Design review of a nanobody against a bacterial nucleotidyl transferase domain

The binder covered a patch of helices, strands and loops on a bacterial polymerase nucleotidyl transferase domain-containing protein, a surface mixing hydrophobic and charged side chains. It was a nanobody (VHH), making contact mainly through CDR1 and CDR3. All structures and outcomes here came from computational prediction, and real binding may differ.

Target sequence: MHPEILRHRDAIAALCRRFGVTRLEVFGSAARGDDFDPARSDVDLLVEFEPGSQRDFAALVEFEEALETVFGRKVDVLERHVLMASHNYIRRRSILADARPFYTETRHAA

Starting binder: EVQLVESGGGLVQPGGSLRLSCAASGSISRRGMLAWYRQAPGKGRELVAGIFGDGSTNYADSVKGRFTISRDNAKNTLYLQMNSLRPEDTAVYYCAFTYFSKYLGPVYEYWGQGTLVTVSS

This is the structural model for those sequences.
């Protein structure tokens, strides 16, 4: 995982807790680390929110914008349930193979 | 959530002009397209014009040079200026917002209720 992404880990963890995120993964060039351009590359993120809450688009956009503020660059936020429902199994498999854990909710942090 | 409310439809003579408005409420992502679609009686819904978060636009060939899509970000309002109207432009016009994943294409779509445009003498 690229060092420019890793330096934000604590700030992103705080943001994930505020928005009710249970799992956040980085995929794409930022996860691979070798083809990420620190000046231009987007950060590709795979997100899972707490169950039992209805997630609406406004919450997703607010989270995306907050992530962009912390990272200082554009992000592409993809919800995990959307990926798992996709019929594009080749793309789904590729994304899941690249994905690296970045934040996971702890059971004892509650 | 995104809510879209169209206005400005009506009856107009051929060669006339109308300006459609779409008031958007809720958060609009920069990774989406605000667009006008239309559906004539007995026909499928077709894209008329779209505007992306970066300001780039796309038009159906049948309306190029006659219609102009624009957006007022301060008012969160989408416009369609329709000039040189023809009877074949008669349709219900819908405002839509589509959020794209660069990996999966369109992911979320939101639609208005539509506004009727009738072009007739």
């Amino acid at each position: 995982m690229h060092p420019e992404i890793l330096r934000h880990r604590d700030a992103i963890a705080a943001l994930c807790r505020r928005f009710g995120v249970t799992r956040l993964e980085v995929f794409g060039s930022a996860a691979r680390g070798d083809d990420f351009d620190p000046a231009r590359s987007d950060v590709d993120l795979l997100v899972e929110f707490e169950p039992g809450s209805q997630r609406d688009f406004a919450a997703l956009v607010e989270f995306e914008e907050a992530l962009e503020t912390v990272f200082g660059r554009k992000v592409d936020v993809l919800e995990r349930h959307v990926l798992m429902a996709s019929h594009n199994y080749i793309r789904r498999r590729s994304i899941l193979a690249d994905a690296r854990p970045f934040y996971t909710e702890t059971r004892h942090a509650a | 959530e995104v809510q879209l409310v169209e206005s400005g439809g009506g009856l107009v003579q051929p060669g006339g002009s109308l300006r459609l408005s779409c008031a958007a409420s809720g958060s609009i992502s920069r990774r989406g397209m605000l667009a006008w679609y239309r559906q004539a009686p007995g026909k499928g819904r077709e894209l008329v014009a779209g505007i992306f978060g970066d300001g780039s636009t796309n038009y159906a060939d049948s309306v190029k040079g006659r219609f102009t899509i624009s957006r007022d970000n301060a008012k969160n309002t989408l416009y369609l200026q329709m000039n040189s109207l023809r009877p074949e432009d008669t349709a219900v016009y819908y405002c839509a917002f589509t959020y794209f994943s660069k990996y999966l294409g369109p992911v979320y779509e939101y639609w208005g209720q539509g506004t009727l445009v009738t072009v007739s003498s």

Residues are numbered sequentially along each chain, without an antibody scheme. Each round mutated the working design, the best so far, and was compared with it.

Round 1. Carrying S27A in CDR1, the binder was predicted to attach more firmly. Serine had rested against the target's helical A58 and V61; alanine kept these and added F57, while binder S29 also reached V61. A small nonpolar group probably suited this hydrophobic spot better than a hydroxyl. The mutation was kept.

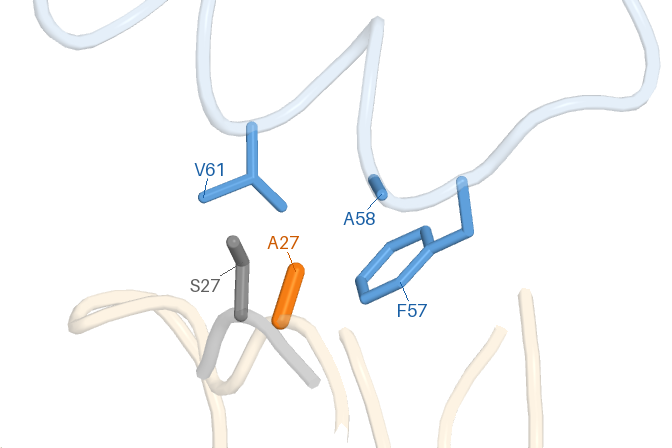
S27A beside target F57, A58 and V61, with the old side chain gray, the new one orange and target residues blue. These views use one predicted model apiece and draw its polar contacts as dashes; the text goes by what most predictions agree on, which may be fewer bonds.

Round 2. Introducing R31F in CDR1 with S101Q and Y103W in CDR3 improved predicted binding. Position 31 traded its salt bridge to target E64 for simple packing. Where serine had grazed target L78, glutamine lay against L78 and E79, hydrogen-bonding to E79's side chain and backbone. Tryptophan kept target F27 and R91 and gained L78, but lost D44 and I95. All three were carried forward, their separate contributions unresolved.

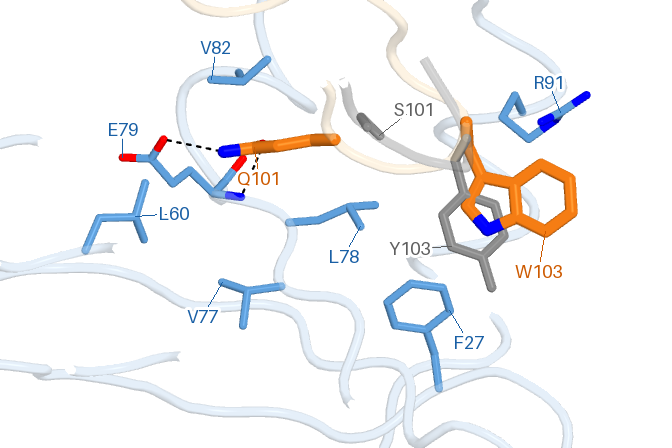
Y103W and S101Q with target F27, L78, E79 and R91.

Round 3. The binder bearing F31H and W103Y outperformed the working design in the prediction. Histidine stayed against target E64 and added a hydrogen bond to the V75 backbone, which phenylalanine's ring cannot make. Tyrosine exchanged target L78 for I95. Both mutations were kept.

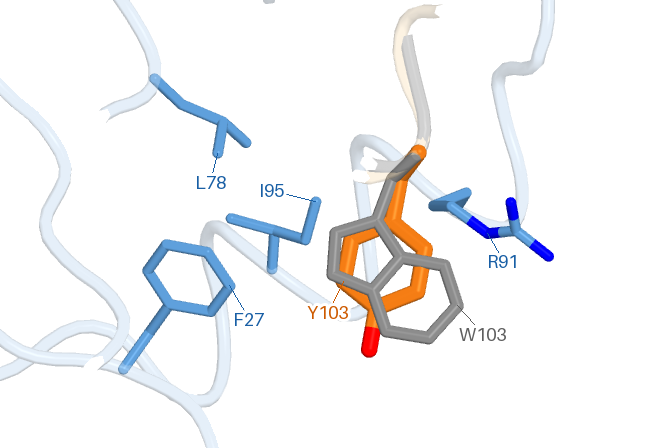
W103Y with target F27, L78, R91 and I95.

Round 4. With Y103W alone, the binder was expected to attach about as firmly. Tryptophan held target R91 and I95 but lost F27. The two rings seemed interchangeable here, pointing to H31 as the source of the previous gain. Tyrosine stayed.

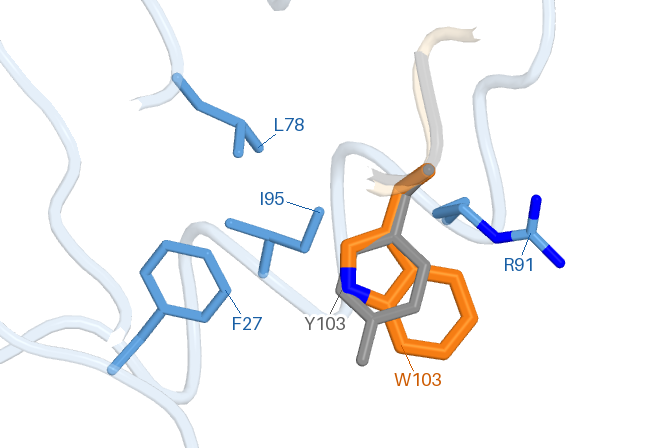
Y103W with target F27, L78, R91 and I95.

Round 5. Introducing Y110W at the end of CDR3 brought an improvement in modelled binding. Both residues leaned on target F57, so the contacts alone did not explain the gain, though the broader indole may have covered that ring better. W110 joined the working design.

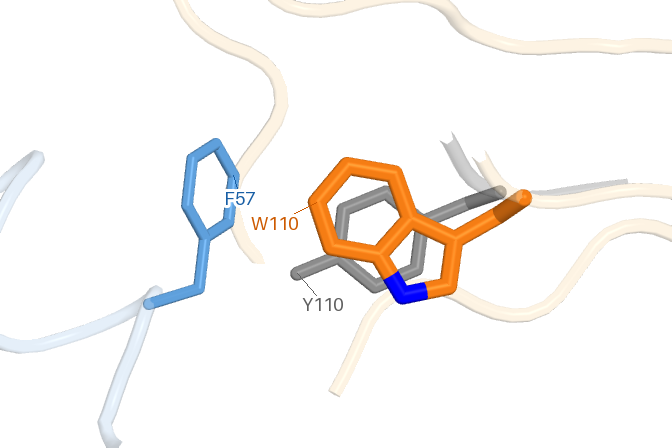
Y110W next to target F57.

Round 6. The binder bearing R30L in CDR1 and Q101V was predicted to fall far short of the working design. Arginine had formed a salt bridge with target E68 and a hydrogen bond to the V75 backbone; leucine found no stable partner, although binder H31 picked up E68. Valine retained target L78 but lost E79. Either polar loss could have mattered, and neither mutation was kept.

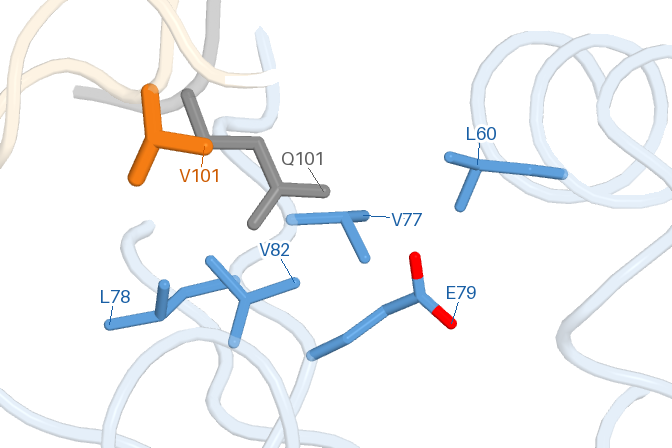
Q101V with target V77, L78 and E79.

Round 7. Carrying S29M in CDR1, the binder was expected to hold less firmly. Serine had touched target V61 and hydrogen-bonded to E64, whereas methionine made no lasting contact. Binder A27 also lost its hold on the helix as I28 met F57 and V61, suggesting that the bulkier residue shifted the loop. Serine was retained.

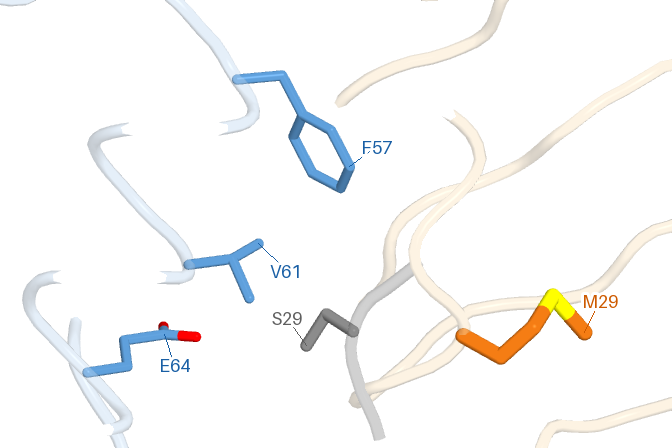
S29M near target F57, V61 and E64.

Round 8. Introducing Y103F, L104I and V107E together in CDR3 caused a steep decline in predicted binding. Phenylalanine lost target F27 and I95 and only brushed R91. Isoleucine gave up target L78 and L83, keeping V82 and adding R91, while glutamate put a charge against nonpolar V82. Hydrophobic packing appeared to suffer, but no single mutation could be blamed. All were dropped.

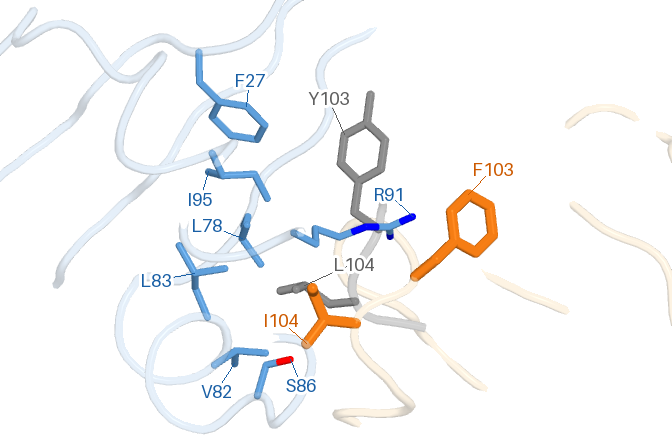
L104I and Y103F with target F27, L78, V82, L83, R91 and I95.

Round 9. The binder bearing Q101G greatly underperformed the working design in the model. Glycine lost the hydrogen bonds to target E79 and scarcely met L78, and binder R30 lost contact with target K74 and V75. The missing amide, perhaps with added loop flexibility, was the likely cause. Glutamine stayed.

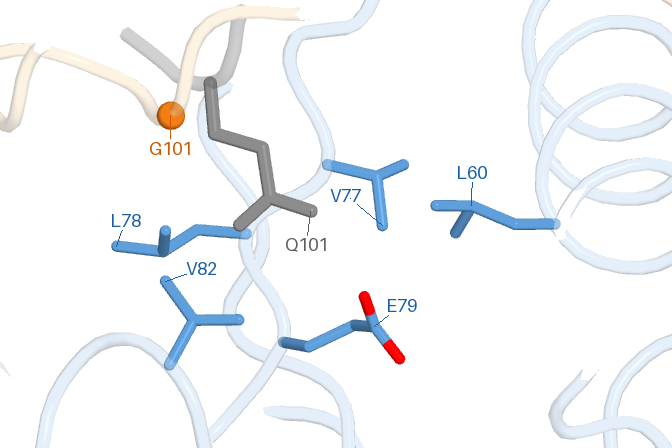
Q101G with target V77, L78 and E79.

Round 10. Carrying R30K, the binder was predicted to attach with roughly equal firmness. Lysine preserved the salt bridge to target E68 but lost the V75 backbone bond and no longer sat by the like-charged K74. Binder H31 gained contacts with E68 and K74. Positive charge seemed to be the useful feature, and arginine remained.

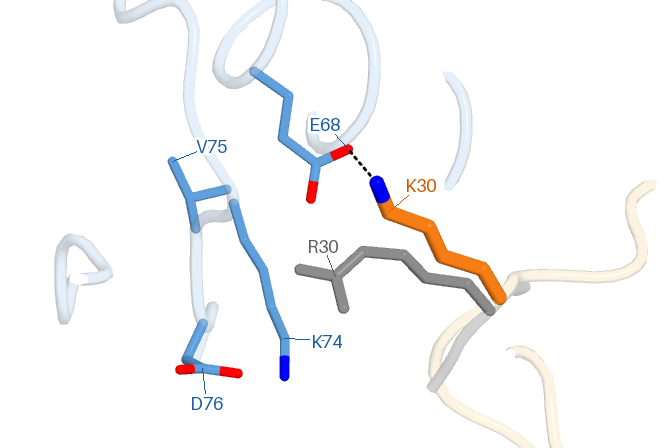
R30K with target E68, K74, V75 and D76.

Round 11. Introducing Y108W in CDR3 led to a decline in computed binding. Tyrosine had spanned target F57 and E79, hydrogen-bonding to the latter. Tryptophan kept F57 but met R55 instead of E79, so the extra ring area apparently could not replace the hydroxyl's bond. The mutation was dropped.

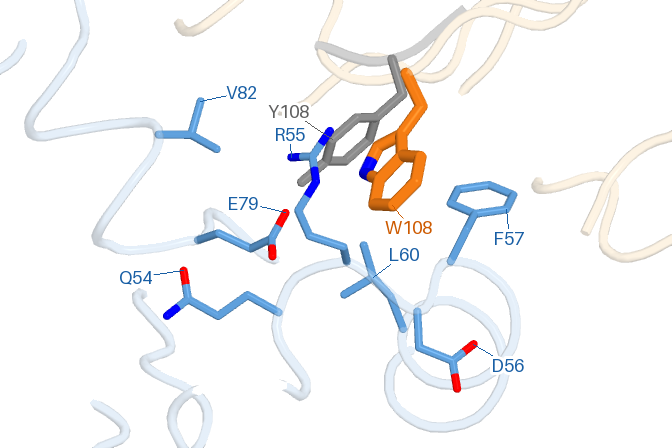
Y108W with target R55, F57 and E79.

Round 12. The binder bearing only Q101V was predicted to perform far below the working design. Valine again touched target L78 without bonding to E79, and binder S29 lost its hydrogen bond to target E64. This mutation was thus enough for a loss like that in round 6, leaving R30L's own effect unknown. It was not kept.

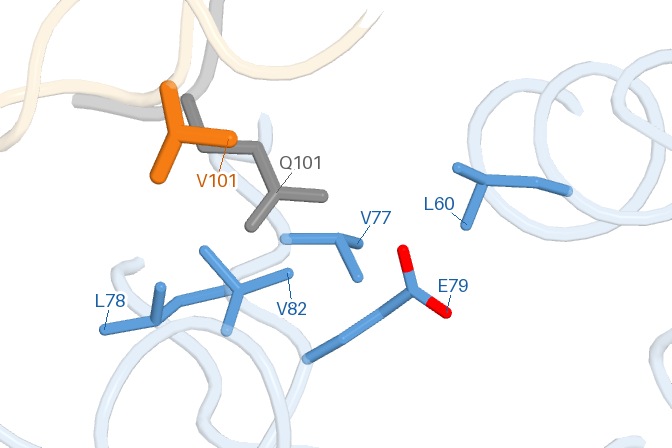
Q101V beside target L78, E79 and V82.

Round 13. Carrying A27S, Q101S and Y108E, the binder was expected to attach far less firmly. The model could not place it reliably, so new contacts were unknown. The mutations reversed round 1, removed the amide that bonded target E79, and replaced another E79 partner with a potentially repelling acid. Their effects were inseparable, and all were discarded.

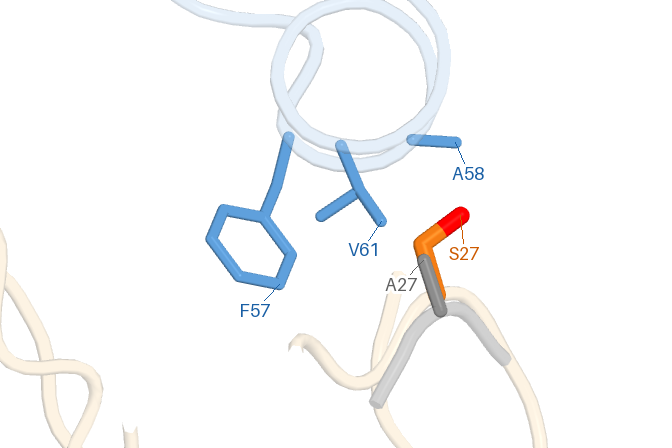
A27S with target F57, A58 and V61, the variant laid onto the earlier design's pose.

Round 14. Introducing F97L at the base of CDR3 weakened predicted binding. Phenylalanine had lain against target F57, which leucine did not consistently reach. Binder Q101 also lost its hydrogen bonds to target E79, though Y103 gained one to D44. The ring may have helped seat the whole loop, and it was retained.

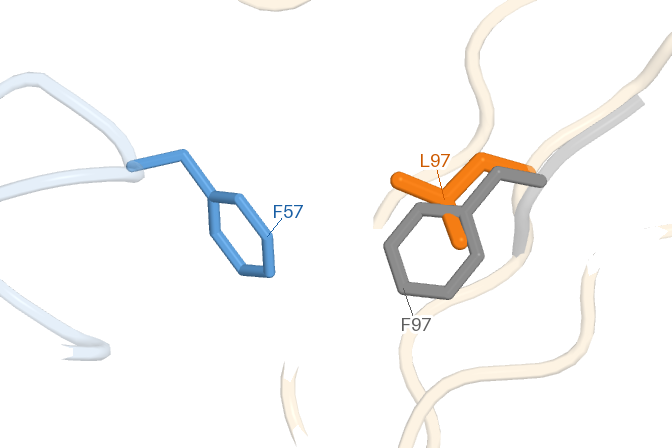
F97L next to target F57.

Round 15. The binder bearing Y103D underperformed the working design in the prediction. Aspartate formed a salt bridge with target R91 but lost tyrosine's packing with F27 and I95 and its backbone hydrogen bond to R91. Binder K102 also came close to the like-charged R91. The new ion pair seemingly could not repay the lost ring, so tyrosine stayed.

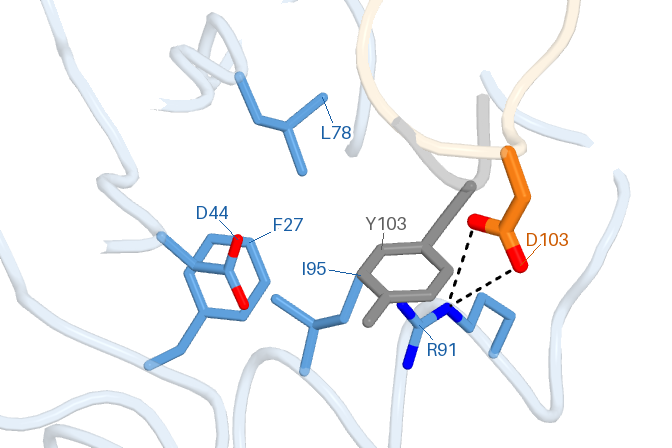
Y103D with target F27, D44, R91 and I95.

Round 16. Carrying F97T and Y103E, the binder was predicted to hold much less firmly. No dependable binding arrangement emerged to show new contacts. The mutations removed the rings facing target F57 and the F27, R91 and I95 patch, and the loss was consistent with the preceding two rounds. Neither was kept.

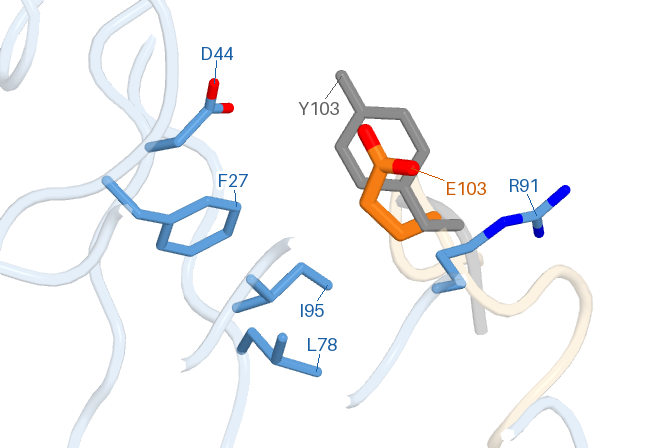
Y103E with target F27, R91 and I95.

Round 17. Introducing A27W, F97L and Q101Y produced a large decline in predicted binding, with the binder's placement again uncertain. F97L had already been unfavorable alone; tryptophan may have crowded the target's F57 helix, and tyrosine replaced the amide that bonded E79. The blame could not be apportioned, and none was carried forward.

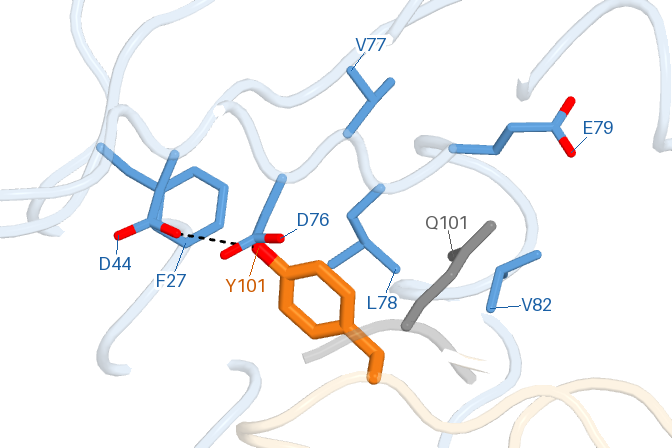
Q101Y with target D76, V77, L78 and E79.

The best design overall came from round 5 and differed from the start by S27A, R31H, S101Q and Y110W. It was predicted to bind far better than the starting binder, with a confidently modelled interface.

Final binder: EVQLVESGGGLVQPGGSLRLSCAASGAISRHGMLAWYRQAPGKGRELVAGIFGDGSTNYADSVKGRFTISRDNAKNTLYLQMNSLRPEDTAVYYCAFTYFQKYLGPVYEWWGQGTLVTVSS

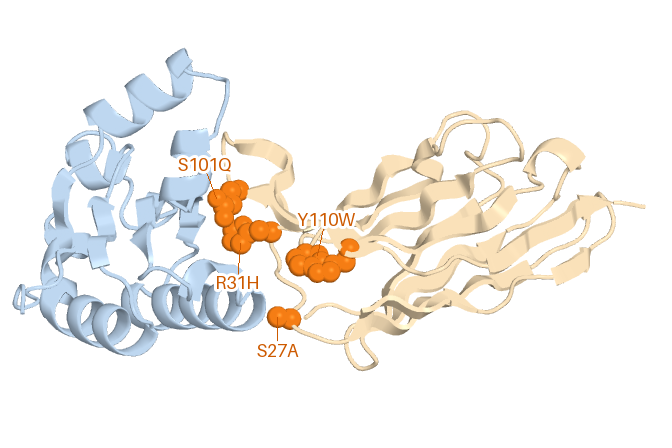
The whole final complex, with the target pale blue, the binder pale orange and side chains that differ from the start as orange spheres.

The predictions favored surrounding target F57 with aromatic side chains, namely binder F97, Y99, Y108 and W110, with a small nonpolar A27 alongside. Target E79 was best served by hydrogen-bonding partners, glutamine at binder 101 and tyrosine at 108. The target's F27, R91 and I95 patch suited tyrosine or tryptophan at binder 103, while L104 and V107 covered the hydrophobic surface around target V82.

On the polar side, the predictions favored serine at binder 29 for target E64, arginine or lysine at 30 for E68, and histidine over phenylalanine at 31, by the V75 backbone. Binder K102 paired with target D44 and D76, though neither it nor Y99 was varied. The substitutions to avoid, on this computed evidence, were glycine or valine at binder 101, methionine at 29, leucine at 97, tryptophan at 108, and an acid at 103, even one able to form a salt bridge.